Mutating a minibinder against a YokE-like PH domain

The binder covers a sheet of strands on a YokE-like PH domain-containing protein from Bacillaceae. This surface offers a strand edge for backbone pairing and a face that mixes aromatic, aliphatic and charged side chains. All structures and outcomes here are computed, so effects on binding are presumably fair estimates, but none has been measured.

Target sequence: MEILANLPYIIITRSIENNIQFQREEEHEITLSSQQVCTSFDSFLLDEVLDISYRFFSKDMGFLYLHTTKGMHAYAVKTSPKPFIEKFKSIK

Starting binder, 66 residues: QEHFNLTPEKVREVIRLASEMLRRRGLSINFGRGPTPQTIVTAAVDAAEYYGDEETKERILRVARQ

This is the structural model for those sequences.
Amino acid sequence: MEILANLPYIIITRSIENNIQFQREEEHEITLSSQQVCTSFDSFLLDEVLDISYRFFSKDMGFLYLHTTKGMHAYAVKTSPKPFIEKFKSIK
Amino acid sequence: QEHFNLTPEKVREVIRLASEMLRRRGLSINFGRGPTPQTIVTAAVDAAEYYGDEETKERILRVARQ
């Protein structure tokens, strides 16, 4: 499987240990191949991904949205998704 | 960036409104893992804007601003 593009996304988890709240960021990635868009937990055939949109609300935090045949999936991102989206559009 | 005072009740209503909007289209909405009240409202408004559903967008914002 040829990987054409990657986009890092984060998952924020919160835990309480000894009455102290901890917040951790886990880095994951969305990958694009000629046939699929894959995340850590899901994969979508390219035909199932109808569109990709995003919103940035600061210079280093935003959301990427996959609009799929099953609905909208949101991913927290810290880097511009424009190169990933451009590659996706080039192969659809 | 707008700040909301979000109670669990408001968050549940925002989720209901966004989910109903998507369900009418045979779709669901997935807010990802570990969302916060603020990220839920943001994604719900963005979904309503994406689908051009201004009524749902206004209802979501009205709930959040209460």
């Amino acid at each position: 499987m040829e990987i054409l593009a990657n986009l890092p996304y984060i998952i924020i988890t919160r835990s309480i240990e000894n009455n102290i709240q901890f917040q951790r960021e886990e880095e994951h990635e969305i990958t694009l191949s000629s046939q699929q868009v894959c995340t850590s937990f899901d994969s979508f055939l390219l035909d199932e991904v109808l569109d990709i949109s995003y919103r940035f609300f600061s210079k280093d935090m935003g959301f990427l949205y996959l609009h799929t045949t099953k609905g909208m999936h949101a991913y927290a991102v810290k880097t511009s998704p424009k190169p990933f989206i451009e590659k996706f559009k080039s192969i659809k | 960036q707008e700040h909301f005072n979000l109670t669990p009740e408001k968050v549940r209503e925002v989720i209901r409104l966004a989910s109903e909007m998507l369900r009418r289209r045979g779709l669901s909405i997935n807010f990802g893992r570990g969302p916060t009240p603020q990220t839920i409202v943001t994604a719900a408004v963005d979904a309503a804007e994406y689908y051009g559903d201004e009524e749902t967008k206004e209802r979501i914002l009205r709930v959040a601003r209460q």

A short binder strand, including Ser28 and Asn30, pairs with the target's backbone, while the binder's second helix lies across the sheet. Each round mutates the best design so far, called the baseline, and is compared with it.

Round 1 changes Asn30 to Asp and Gly32 to Leu, and predicted affinity is far lower. Asn30 makes backbone hydrogen bonds with target Met72 and Ala74 and rests against His73, while Gly32, in the following loop, grazes target Ala74. The variant cannot be placed reliably, so neither mutation can be singled out.

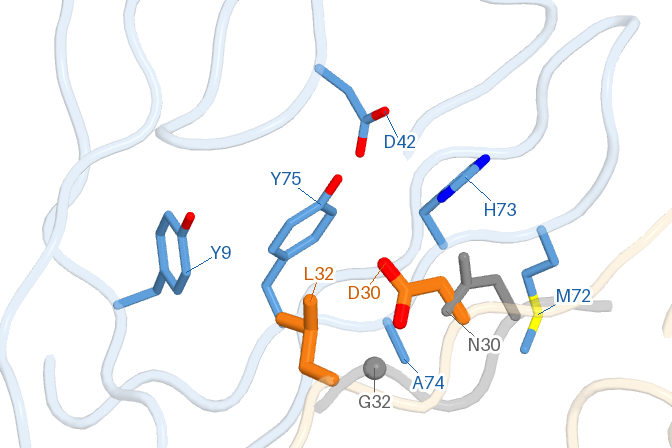
Asn30 to Asp and Gly32 to Leu, with old side chains gray, new ones orange, and target residues including Met72, His73 and Ala74 blue. Only one of the repeated predictions is pictured each time, with dashes for its possible hydrogen bonds; the description keeps to bonds found in a majority of the models.

Round 2, Asp46 to Asn, is predicted to be strongly deleterious. From the second helix, Asp46 forms a salt bridge with target Arg55 and a hydrogen bond with Tyr65. The similarly sized but uncharged amide yields no dependable complex, suggesting that this particular baseline relies on the charge pair.

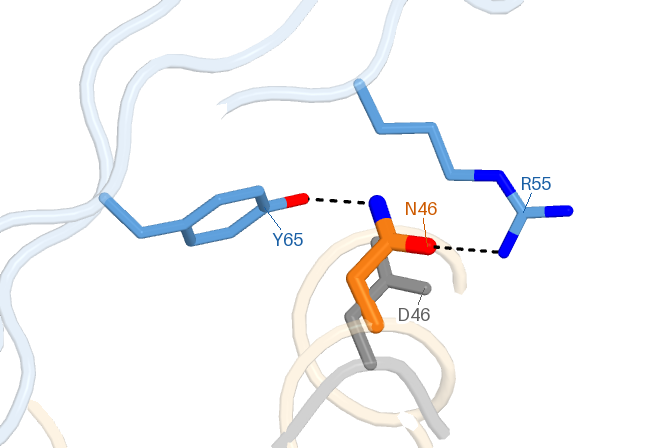
Asp46 to Asn, beside target Arg55 and Tyr65.

Round 3 combines Gln1 to Leu, Leu27 to Phe and Asn30 to Asp, for a large predicted loss. Gln1 only brushes target Phe57, whereas Leu27 lies against target Lys70 and Gly71, just ahead of the strand carrying Asn30. The variant's position is uncertain, leaving the cause unresolved.

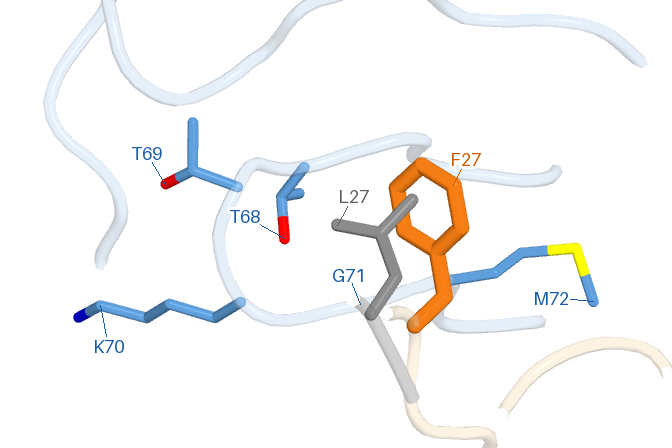
Leu27 to Phe, near target Lys70, Gly71 and Met72.

In round 4, Asn30 to Asp with Asp46 to Asn underperforms badly in silico. The pair preserves net charge but removes the partner of target Arg55, and no convincing arrangement emerges. An acid on the binder strand apparently cannot replace the one on the helix here.

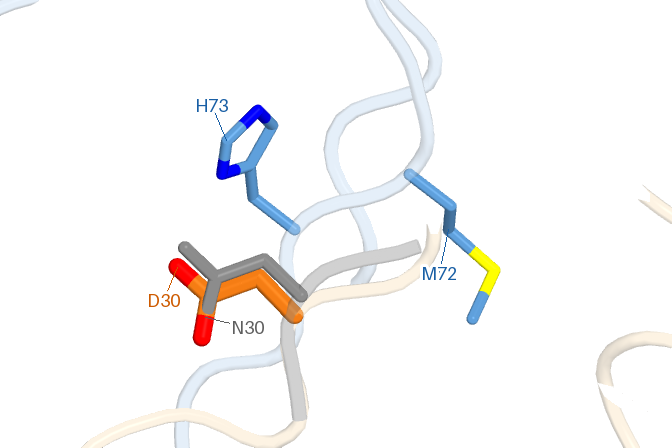
Asn30 to Asp, beside target Met72 and His73.

Round 5 changes Tyr50 to His, and predicted affinity falls steeply. Tyr50, on the second helix, hydrogen bonds to target Asp51 and leans on His67. Histidine is smaller and more polar and may cover this patch poorly, although there is no trustworthy complex to inspect.

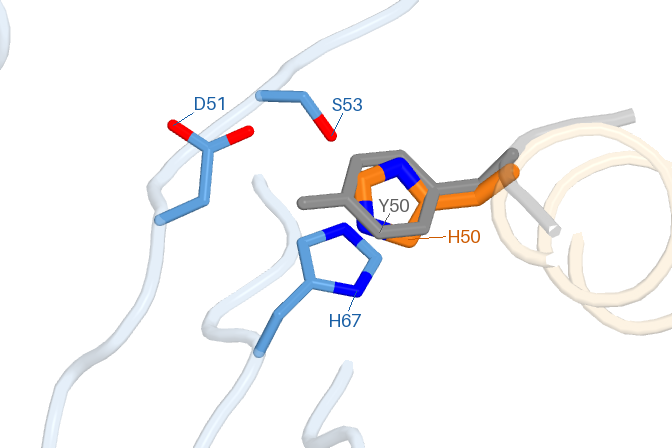
Tyr50 to His, with target Asp51, Ser53 and His67.

Round 6, Thr39 to Met, brings a large predicted gain. Threonine at this second-helix position reaches only target Phe63, but methionine spans both Phe57 and Phe63. Nearby, binder Thr42 gains contact with target Phe57, and binder Ala43 with target Phe63. The long, flexible, nonpolar side chain probably fits around the rings and helps seat the helix. This variant becomes the baseline.

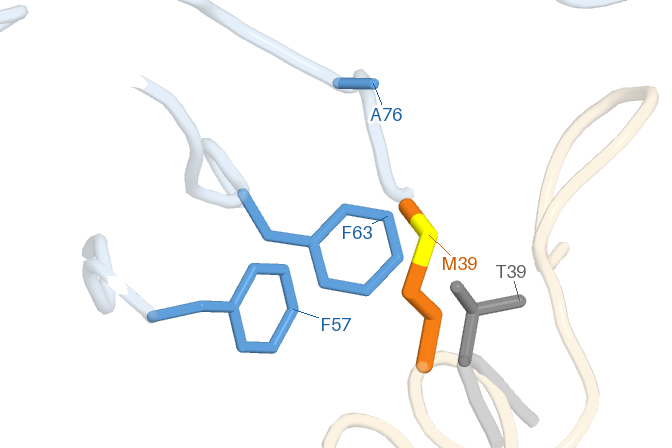
Thr39 to Met, with target Phe57, Phe63 and Ala76.

Round 7 pairs Asn30 to Thr with Thr36 to Tyr and underperforms by a wide margin in silico. Thr30 keeps the strand pairing and hydrogen bonds to target His73. In the binder loop, Tyr36 trades a glancing contact with target Arg14 for packing against Ile12, and binder Gly34 loses its backbone hydrogen bond to Arg14. A displaced loop may contribute, but the mutations are not tested separately.

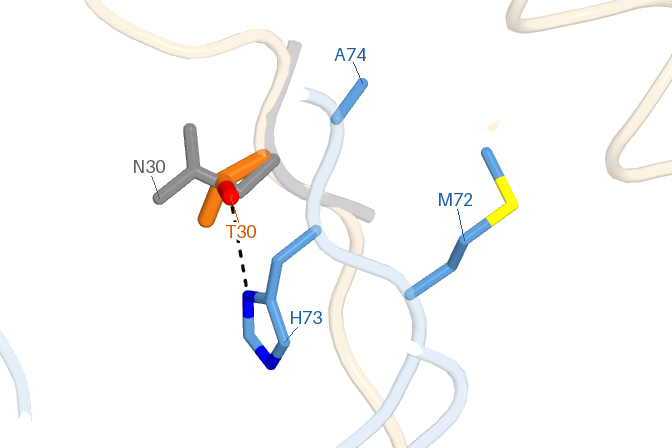
Asn30 to Thr, alongside target Met72, His73 and Ala74.

In round 8, Arg33 to Lys, Met39 to Leu and Ala47 to Gln together make predicted affinity much lower. The original residues touch target Ile11, the Phe57 and Phe63 pair, and Met72, respectively. Branched leucine might fit the rings less well, or glutamine might crowd Met72, but without a reliable complex both ideas are conjecture.

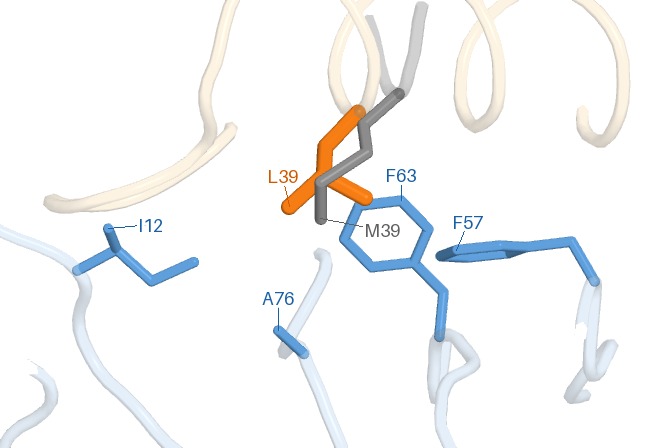
Met39 to Leu, among target Ile12, Phe57, Phe63 and Ala76.

Round 9, Ser28 to Asn with Asp46 to Ala, is predicted to be highly deleterious. Ser28 pairs with target Lys70 and Met72, and its hydroxyl also bonds to the Lys70 backbone. Alanine cannot reproduce the polar bonds of Asp46 to target Arg55 and Tyr65. Disturbing both sites may be why the binder finds no settled position.

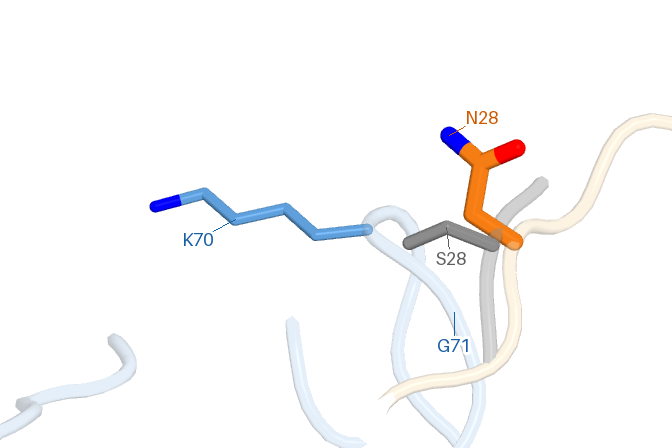
Ser28 to Asn, next to target Lys70 and Gly71.

Round 10 introduces Thr36 to Asn, Ala47 to Met and Tyr50 to Trp, with a heavy predicted loss. Thr36 scarcely reaches target Arg14, but Ala47 sits against target Met72, and Tyr50 against target Asp51 and His67. Enlarging residues on adjacent helical turns could overfill this space, though the complex is too uncertain to show it.

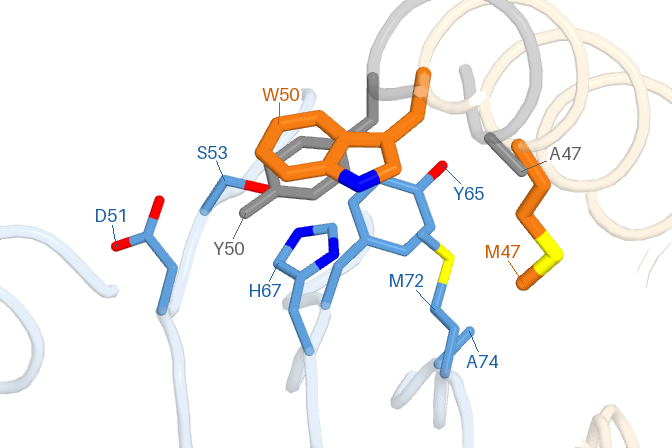
Tyr50 to Trp and Ala47 to Met, facing target Asp51, Tyr65, His67 and Met72.

In round 11, Asn30 to His with Thr42 to Val greatly underperforms in silico. His30 retains the strand pairing and the contact with target His73. On the helix, Val42 keeps target Arg55 and Phe57 and adds Phe63. Binder Gly34 loses its backbone bond to target Arg14, but the contacts otherwise do little to explain the drop.

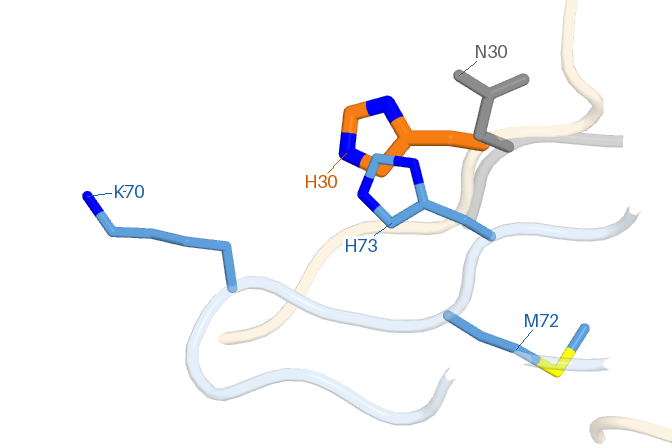
Asn30 to His, with target Lys70, Met72 and His73.

Round 12 makes Arg33 to Asn, Gly34 to His and Thr42 to Tyr, and the set is predicted to be neutral. Asn33 keeps target Ile11 and adds Phe41, while His34 gives up the bond to target Arg14, so that bond seems dispensable. Tyr42 leaves target Arg55 but stays on Phe57, which binder Gln1 also meets. Gains and losses may cancel, and the baseline stands.

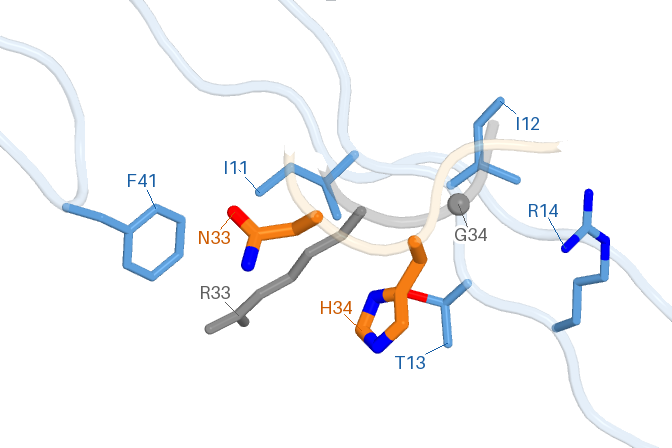
Arg33 to Asn and Gly34 to His, near target Ile11, Arg14 and Phe41.

Round 13 combines Leu22 to Met, Asn30 to Asp and Asp46 to Asn, and predicted affinity is higher. Met22, on the first helix, newly skims target Gly71 and Met72. Asp30 keeps the strand pairing and adds a hydrogen bond to target His73, despite the like charge of target Asp42 nearby. Asn46 loses the salt bridge but still lies against target Arg55 and bonds to Tyr65, and binder Met39 now also reaches target Ile12.

All three mutations enter the baseline. Two of them gave a large predicted loss in round 4, so context matters. Met39, Met22 or both may steady the complex enough to make the salt bridge unnecessary.

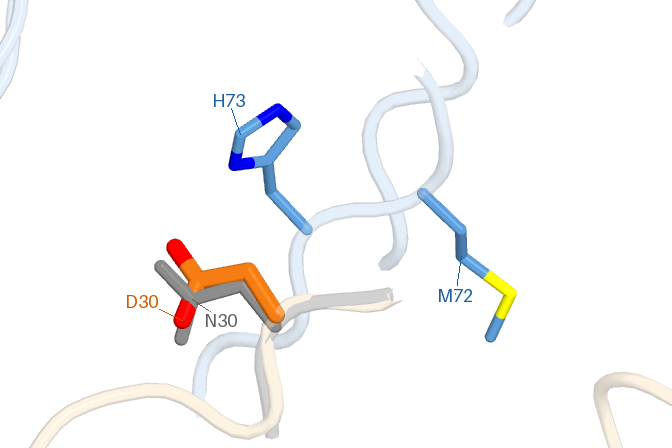
Asn30 to Asp, shown with target Met72 and His73.

Round 14, Ser28 to Trp with Ala43 to Leu, produces a large predicted loss. Trp28 keeps the backbone pairing and lies against target Lys70 and His73, but lacks the hydroxyl that bonded to Lys70. Leu43 extends from target Tyr65 to Phe63 and Ala74, while binder Gln38 leaves target Phe57. The missing hydroxyl or an awkward fit of either larger residue could outweigh the added packing.

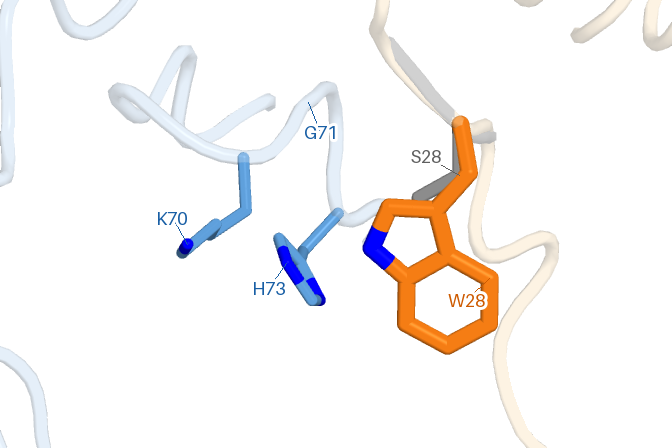
Ser28 to Trp, against target Lys70, Gly71 and His73.

In round 15, Ala43 to Ile with Asn46 to His outperforms the baseline in silico. Where alanine meets only target Tyr65, Ile43 also reaches Phe63 and Ala74. His46 preserves the packing against target Arg55 and Tyr65 and the hydrogen bond to the latter. Better nonpolar filling is plausible, but Leu43 reached the same partners, and neither mutation is isolated. Both are carried forward.

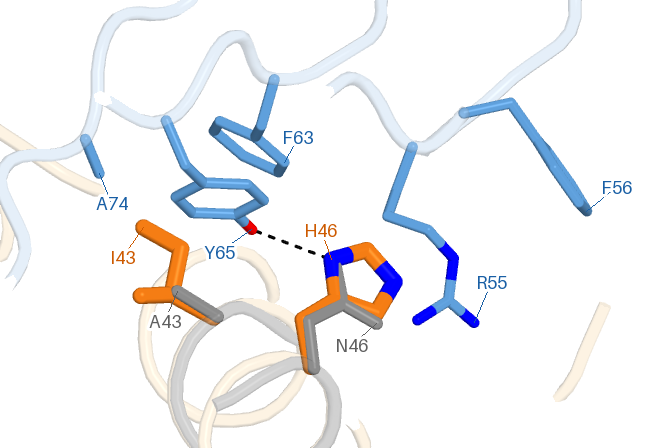
Asn46 to His and Ala43 to Ile, over target Arg55, Phe63, Tyr65 and Ala74.

Round 16 changes Met39 to Val and Ile43 to Tyr, and predicted affinity is far lower. The short valine keeps target Phe63 but loses Ile12 and Phe57. Tyr43 leaves Phe63 and hydrogen bonds to the backbone of target Met72 and Ala74, while binder Asp30 loses its pairing with Ala74. The combination appears to thin the hydrophobic cluster and compete with the binder's own strand.

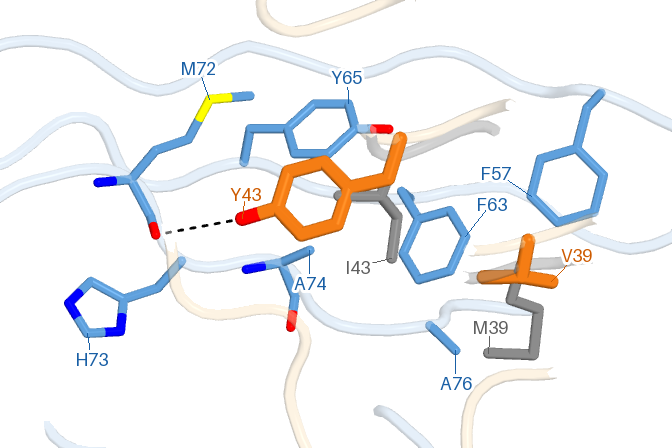
Ile43 to Tyr and Met39 to Val, with target Phe57, Phe63, Tyr65, Met72 and Ala74.

Round 17, Ser28 to Asp with Gly34 to Phe, leaves predicted affinity about the same. Asp28 retains the strand pairing without serine's extra bond to target Lys70. Phe34 settles against target Ile11 and Thr13, and binder Met39 exchanges target Ile12 for Met61. New loop packing may offset the lost bond, and neither mutation is kept.

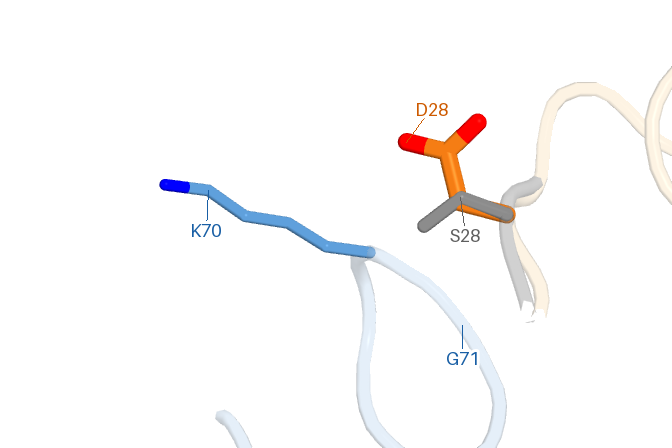
Ser28 to Asp, beside target Lys70 and Gly71.

Round 18, Tyr50 to Leu, is predicted to be neutral. Leucine gives up the hydrogen bond to target Asp51 but keeps His67 and adds Arg55 and Tyr65. Given the histidine result in an earlier baseline, nonpolar coverage may matter more here than hydrogen bonding. The baseline retains Tyr50.

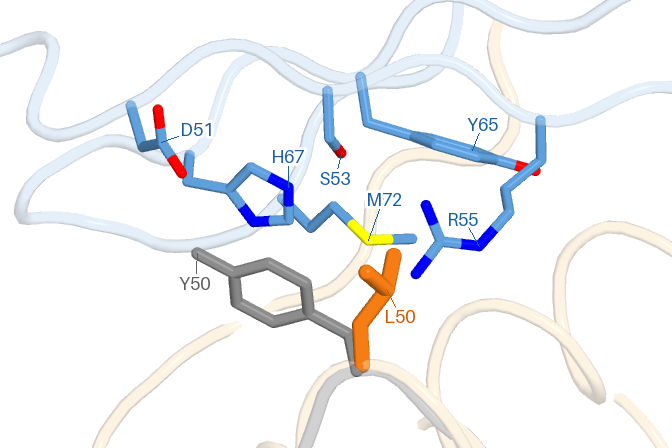
Tyr50 to Leu, among target Asp51, Arg55, Tyr65 and His67.

The best design overall is that of round 15, which far outperforms the start in silico. It carries Met22, Asp30, Met39, Ile43 and His46, and its interface is modelled with confidence.

Final sequence: QEHFNLTPEKVREVIRLASEMMRRRGLSIDFGRGPTPQMIVTIAVHAAEYYGDEETKERILRVARQ

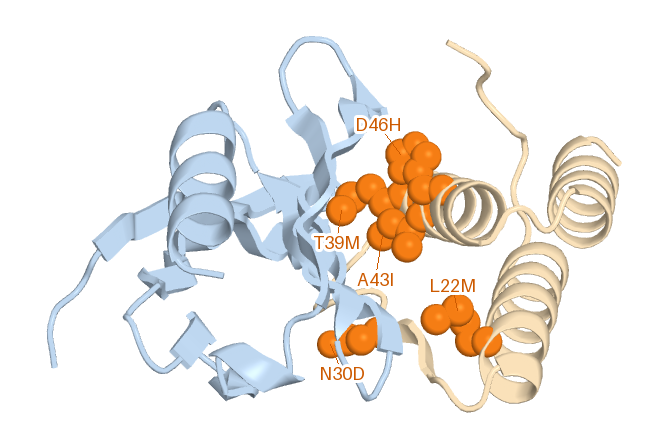
The final complex, with the target pale blue, the binder pale orange and side chains that differ from the start as orange spheres.

Against this target, the predictions favor a paired strand beside a helix with a hydrophobic face. Binder positions 28 and 30 supply backbone bonds to target Lys70, Met72 and Ala74, with serine and aspartate in the best design. The clearest preference is for long, flexible methionine at binder position 39, against target Phe57 and Phe63. Isoleucine at 43 extends that cluster, in company with a residue at 46 that can hydrogen bond to target Tyr65. Position 46 need not be acidic in the final setting, where binder Glu49 forms a salt bridge with target Arg55. Binder position 50 accepts tyrosine or leucine over target His67.

The predictions disfavor histidine at binder position 50, short side chains at 39, and removing the charge at 46 while the helix is sparsely packed. Less certainly, because they appear only in combinations, tryptophan at 28 or 50, threonine or histidine at 30, leucine at 39, leucine or tyrosine at 43, and larger residues at 47 also accompany predicted losses.